# Single-residue variants of a minibinder against an Oxalobacteraceae PEP-CTERM protein

The target is a PEP-CTERM protein-sorting domain-containing protein from Oxalobacteraceae: MKKHICSVVATVAFAGAALFSQAAAAAVVDISSVPTAVTLANGGSLTFGDKFKSGNKDNFFNDHFTFNVAQLSNVNLVVTSTSTSAANGLNLTGLGLYDSANHSLLQGAQVLTGKDDKWTLSFANLAAGSYYVKVSGNLVSGAGATFSGNGSLVSAVPEPASYGMLLGGLGLLGFLARRRQKSA

The starting design is a 94-residue minibinder: DDNAADKRYLRGMIRRTRAEMRAYAREMRALIRLARAIIRMLDEADDGGEISELIRLIKRLTEIALRMIQRDLRQFLRAFRAAIRDLQRRLRAQ

Here is the predicted structure of the unmutated complex.
Amino acid sequence: MKKHICSVVATVAFAGAALFSQAAAAAVVDISSVPTAVTLANGGSLTFGDKFKSGNKDNFFNDHFTFNVAQLSNVNLVVTSTSTSAANGLNLTGLGLYDSANHSLLQGAQVLTGKDDKWTLSFANLAAGSYYVKVSGNLVSGAGATFSGNGSLVSAVPEPASYGMLLGGLGLLGFLARRRQKSA
Amino acid sequence: DDNAADKRYLRGMIRRTRAEMRAYAREMRALIRLARAIIRMLDEADDGGEISELIRLIKRLTEIALRMIQRDLRQFLRAFRAAIRDLQRRLRAQ
């Protein structure tokens, strides 16, 4: 043990640790699903989620859910996971909004903990472009587990009722113009 | 590395967002002019005759639409400027 080369531990610590921890080290596995596209219309709802099979205790994920924004919008996201206890299911550890160049725009907030995990994220004035939501977490038990994400993307267009009011005004003016021209 | 590509991406987003803002403002200002013209023409057509109540109702609804469009224009211009400021901050962080 006195011949241990601790001075290079920063770059080869895993090799040294493997010598001492062979019986103890079980590497956790990245079980992220492939990026899944979520197609959005402005003012539409979004739905996303994932399901993990049994046999993934302590394994972790960083799932990406892609979407496009056609015009300036506000986005609201909620991610939930429900289990029978805090010792089961999955643990949600993060919710983030990113652009297609991998810049973090906002990290969400944890609202509920324990057996019911809930995370939220709200981003105002999101420019038109390509984005993704990153949902991060780990499996707590060997049982399978799921998370569900829901949200909305509200676009910056005039209210339909205001267009109807203008069309009503134009219609009445057309009627009045015909009424005046009827004697021709 | 990818810093130059990231800057081109962000500059492109800023340019497109400004273009979207200008297009939106042009559309909304045209609707404001239309609403004002409708209100003026309905006002001139109201002679107190048999359809005067209908004219006044439609005029009032058009006035409501005008106020909604004016509010939306102000609100979304603020929103576009906030989005542009956010993109500019991200560009400077490169």

The site has two parts. One is the target's largely hydrophobic C-terminal helix, including Y163, L170 and L173. The other is a surface of strands and loops bearing L72, D99, A101, H103 and N125. The binder spans both with two helices joined by a loop. All structures and outcomes described here are predictions from a structural model, plausible but not verified by experiment.

(1) I51W enlarges a binder loop residue that rests against target L176. With this edit, the binder is predicted to hold the target about as tightly as before. The tryptophan reaches target F175, L176 and R179, but the wider contact brings no evident benefit, and the starting design remains the current lead.

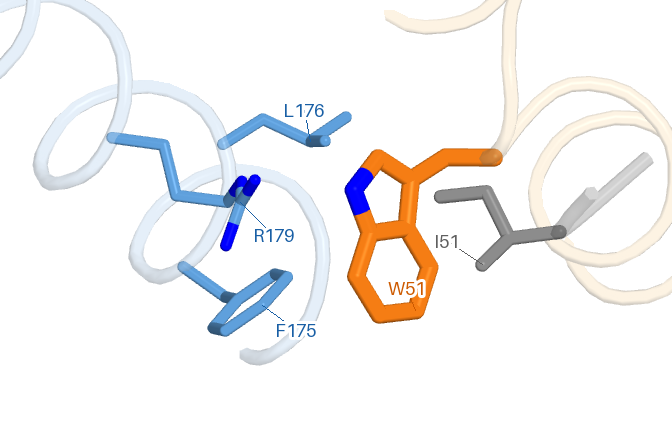
Binder edit I51W beside target F175, L176 and R179, with the old side chain in gray, the new one in orange and target residues in blue. In every panel, a dashed line is a polar contact in that particular model; the text follows the consensus of the predictions, so the two can differ.

(2) A83E puts a charged side chain in the binder's second helix, where alanine touches target N125. The edit weakens predicted binding and is dropped. The model cannot place this variant reliably, so its contacts are unknown; possibly the space beside N125 is too tight for glutamate.

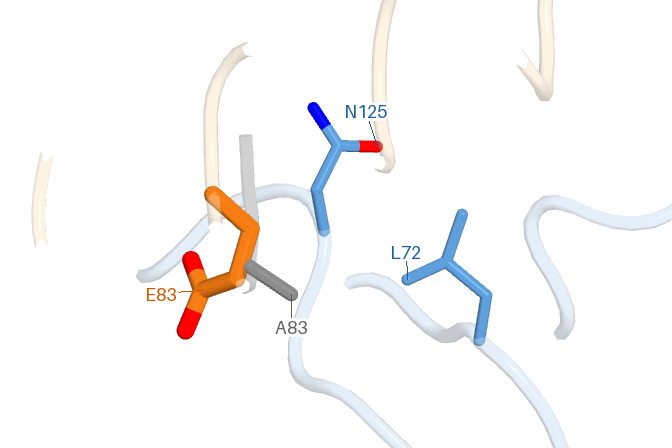
Binder edit A83E with target L72 and N125.

(3) E50W replaces a binder loop glutamate that only grazes target R179. The variant's modelled grip is about the same as before, and the edit is not kept. Binder L10 gains contact with target H103, but the tryptophan finds no lasting partner, which may explain its lack of effect.

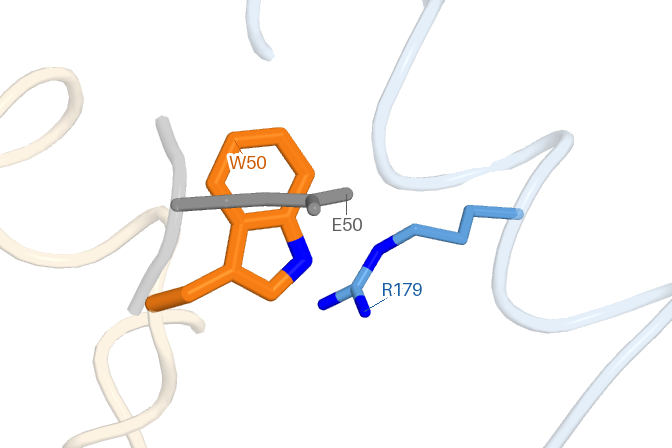
Binder edit E50W with target R179.

(4) D6N removes the charge from a residue in the binder's first helix that lies against target H103. The variant's computed affinity seems to match that of the current lead, which stays in place. The asparagine hydrogen-bonds to H103, binder Y24 bonds to the backbone of target P158, and binder E27 and L31 meet target P160. Why these additions bring no gain is unclear.

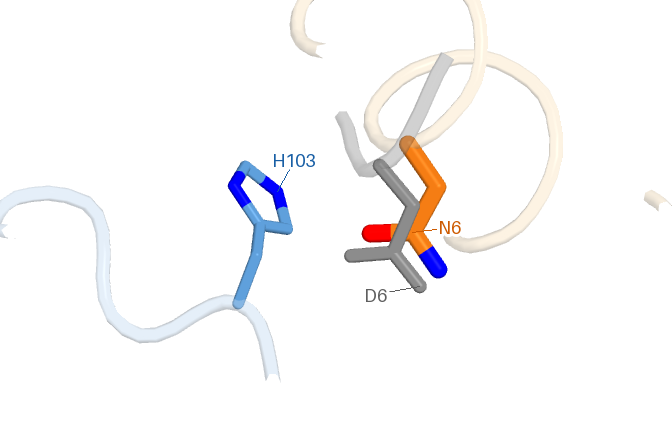
Binder edit D6N with target H103, the old binder superposed on the new pose.

(5) A65V adds bulk to a second-helix alanine that touches target S162 and M165. The prediction reads as a large gain in affinity, and the variant becomes the current lead. The valine sits against target L167 instead, while binder E27 and L31 gain target P160 and binder M41 gains target F175. The change of partners suggests that the target helix settles differently against the binder, with the branched valine offering L167 a good hydrophobic fit.

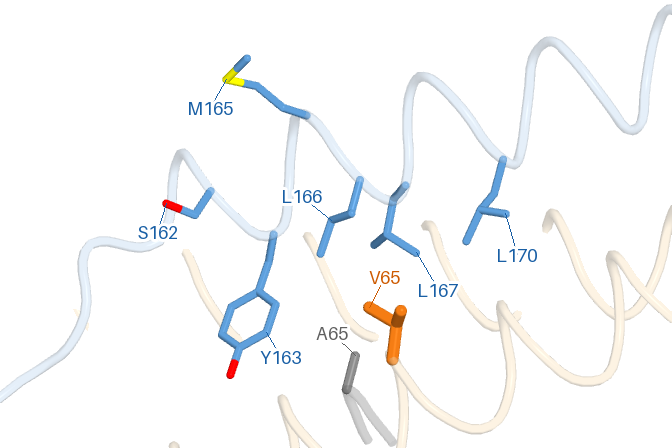
Binder edit A65V with target S162, Y163, M165, L166, L167 and L170.

(6) D6Y exchanges the binder aspartate beside target H103 for an aromatic residue. With this edit, the binder is predicted to hold the target more tightly, and D6Y joins A65V in the current lead. The tyrosine lies against target D99, A101 and H103 and hydrogen-bonds to D99. Binder R90 loses its salt bridge to D99 but bonds to the backbone of target L105. A broad ring with a polar tip probably suits this partly polar patch well enough to offset the lost bridge.

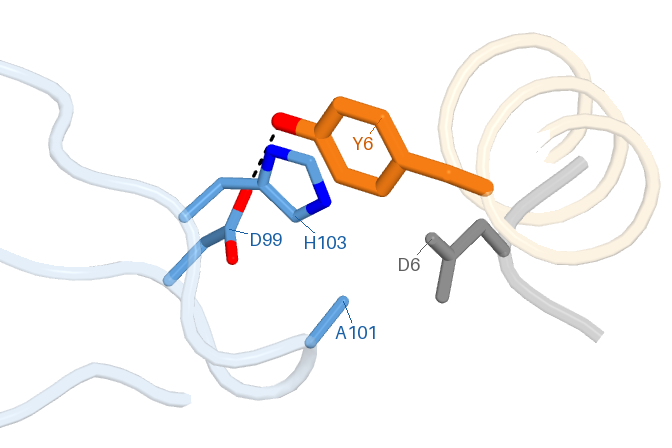
Binder edit D6Y with target D99, A101 and H103.

(7) F80Y adds a hydroxyl to a second-helix ring that contacts target L72 and V157. The edit leaves predicted binding essentially unchanged and is set aside. Tyrosine keeps the same partners, suggesting that the ring supplies the contact and the hydroxyl adds little.

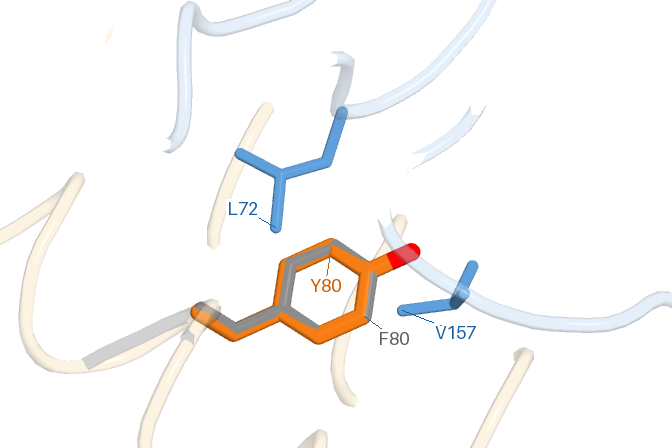
Binder edit F80Y with target L72 and V157.

(8) M28V shortens a first-helix side chain that lies against target P160 and Y163. The variant's modelled grip is neither clearly tighter nor looser, so methionine stays. Valine only brushes P160, while binder Y24 gains a hydrogen bond to the backbone of target P158. The loss and the gain may cancel.

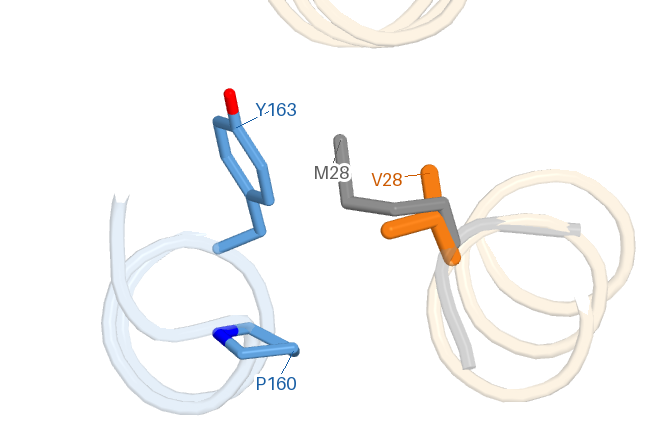
Binder edit M28V with target P160 and Y163.

(9) F76S removes a second-helix ring that touches target A156, V157 and P158. The variant's computed affinity is higher than that of the current lead, and the edit is carried forward with A65V and D6Y. Serine retains only V157, but binder Y24 and D72 now rest against P158, and Y24 hydrogen-bonds to its backbone. The smaller residue may let this target loop settle closer to the binder. The Y24 bond alone is unlikely to explain the gain, since it also appears with D6N and M28V.

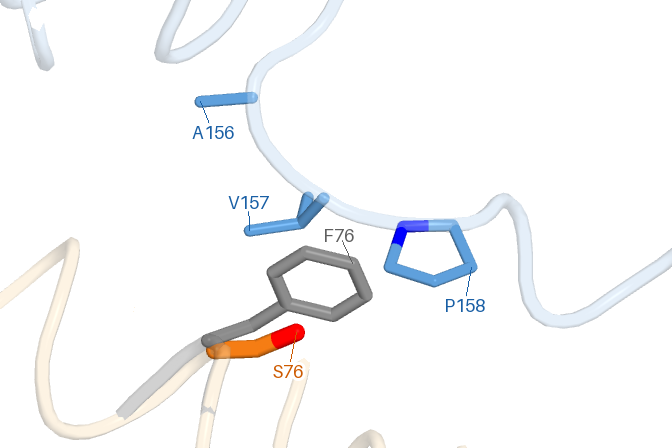
Binder edit F76S with target A156, V157 and P158.

(10) L61R introduces a charge where a second-helix leucine meets target L170. The prediction points to no real difference in affinity, and leucine is retained. Arginine still contacts L170, perhaps because its hydrocarbon stem can stand in for leucine while its charged end stays exposed.

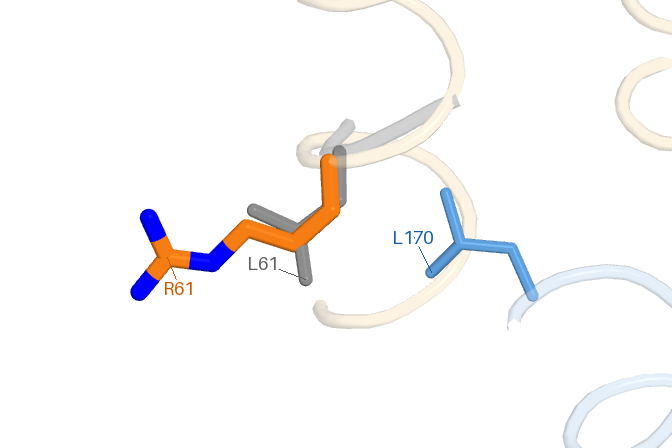
Binder edit L61R with target L170.

(11) I55S replaces a second-helix isoleucine that, in the current lead, just skims target A177 and Q181. With this edit, the binder is expected to bind about as tightly, so the lead is unchanged. Serine hydrogen-bonds to Q181, and binder M41, L54 and V65 gain target R178, A177 and Y163, respectively. The new bond may be worth little in competition with water, though the contacts do not fully explain the result.

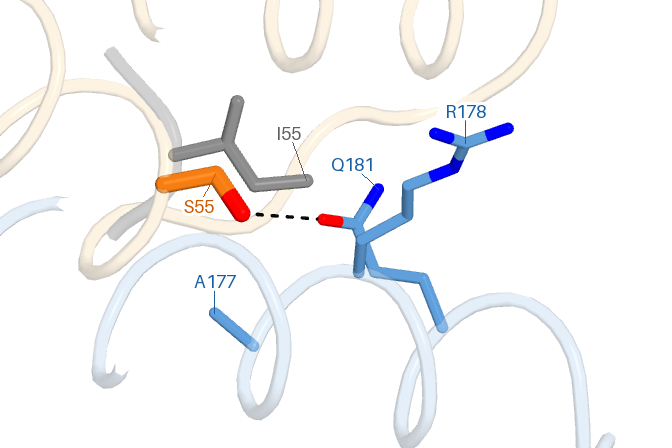
Binder edit I55S with target A177, R178 and Q181.

(12) L31F enlarges a first-helix leucine nestled among target P160, Y163 and L167. The edit leaves modelled binding much as it was and is not adopted. Phenylalanine keeps those partners and adds target G164, so leucine probably already covers the useful hydrophobic surface.

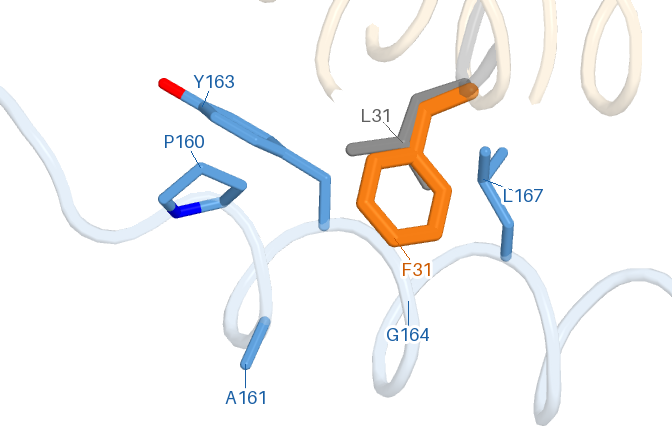
Binder edit L31F with target P160, A161, Y163, G164 and L167.

(13) Y6L substitutes an aliphatic residue for the binder tyrosine that hydrogen-bonds to target D99 and also touches A101 and H103. The variant's predicted grip is looser than before, and tyrosine stays. Leucine makes only glancing contact with A101, although binder R90 picks up H103. This supports the inference that the patch favors tyrosine's reach and polar tip over hydrophobicity alone, without separating the roles of ring and hydroxyl.

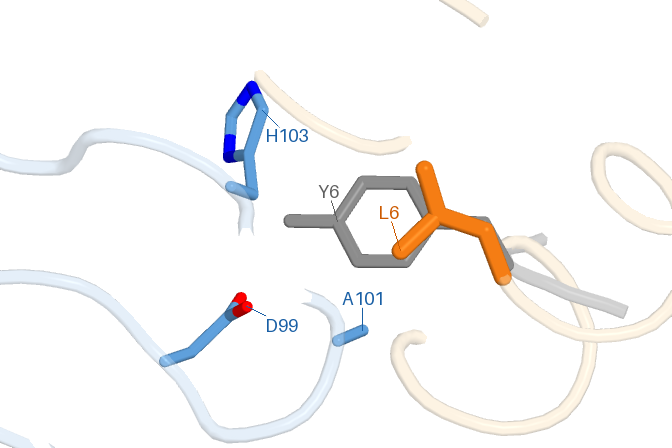
Binder edit Y6L with target D99, A101 and H103.

(14) I51D places an acid in the binder loop, where isoleucine now lies against target A177, R180 and Q181. The variant's computed affinity seems about equal to that of the current lead, which is kept. Aspartate loses A177, retains R180 and Q181, and forms a salt bridge with R180, while binder I55 gains firmer contact with Q181. The bridge may simply repay the lost hydrophobic contact.

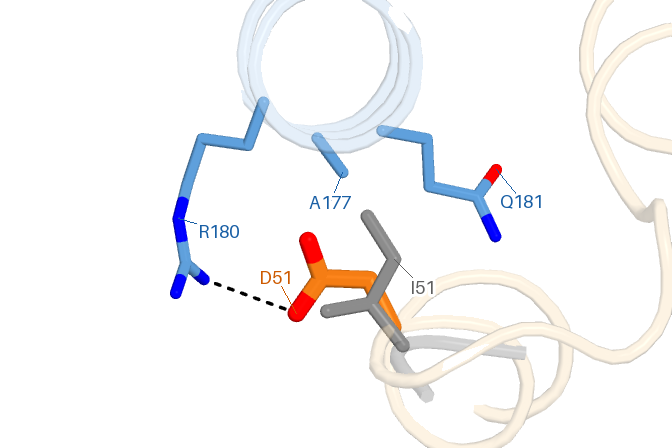
Binder edit I51D with target A177, R180 and Q181.

(15) T62L replaces a second-helix threonine in marginal contact with target L167 and L170. The model suggests no real change in affinity, and the edit is left out. Leucine rests against L170, but binder I38, M41 and I58 lose target L167, F175 and L170, respectively. The local gain appears to come at the expense of packing elsewhere.

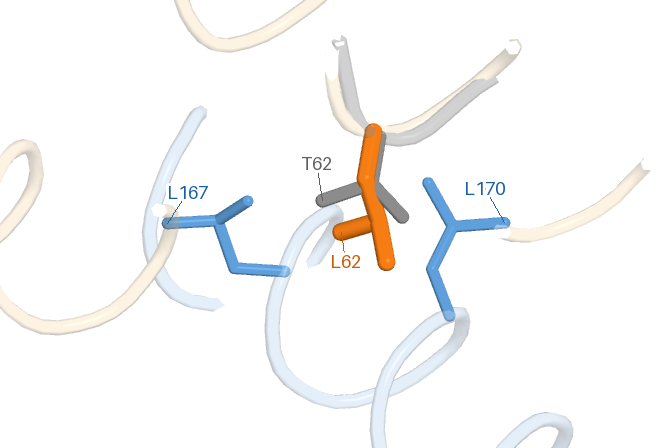
Binder edit T62L with target L167 and L170.

(16) L34F puts a ring in place of a first-helix leucine that touches target L167. With this edit, the binder is predicted to hold the target about as tightly as before, so leucine stays. Phenylalanine keeps L167 and reaches target G168, a glycine that probably offers little extra surface to bury.

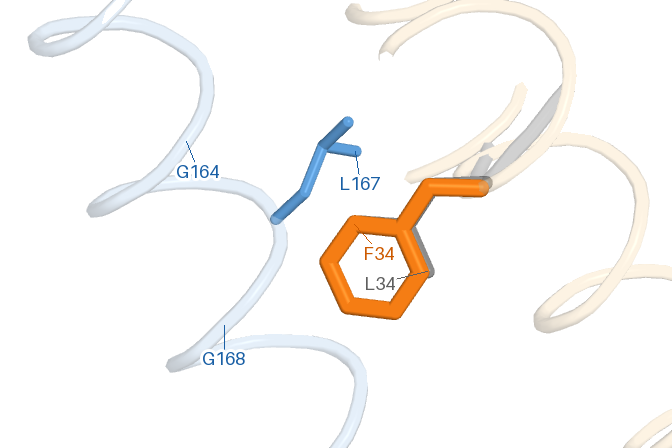
Binder edit L34F with target G164, L167 and G168.

The best design overall carries A65V, D6Y and F76S and is predicted to bind far better than the starting design: DDNAAYKRYLRGMIRRTRAEMRAYAREMRALIRLARAIIRMLDEADDGGEISELIRLIKRLTEIVLRMIQRDLRQSLRAFRAAIRDLQRRLRAQ

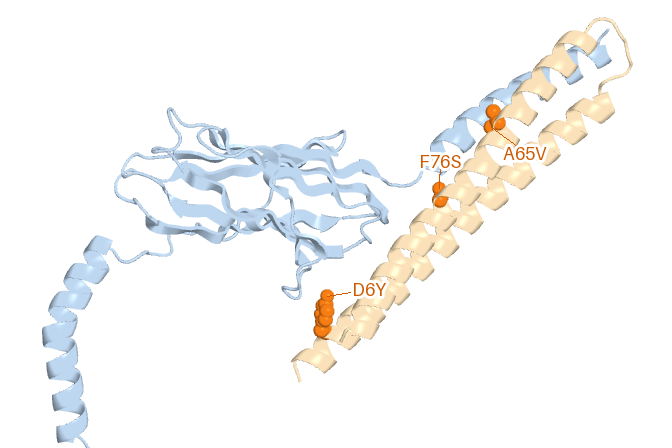
The final complex, with the target in pale blue, the binder in pale orange and the side chains changed by D6Y, A65V and F76S as orange spheres.

Along the target helix, the predictions favor a hydrophobic binder face, above all valine rather than alanine at position 65, against target L167. Binder L31, L34, A35 and I38 also surround L167, while M41, L42, I58 and L61 cover the stretch from target L170 to F175. Larger hydrophobic residues at binder positions 31, 34 and 62 bring no predicted benefit. Positions 28, 50, 51, 55 and 61 tolerate the substitutions tried, and new polar bonds to target R180 or Q181 give no net gain.

On the strands and loops, the predictions favor tyrosine at binder position 6, spanning target D99, A101 and H103. They also favor a small residue, serine, at position 76, with binder Y24 and D72 engaging target P158. Either phenylalanine or tyrosine serves at position 80, against target L72 and V157. The binder residues they advise against are leucine at position 6, a bulky phenylalanine at 76, and glutamate in place of the small alanine at 83, beside target N125.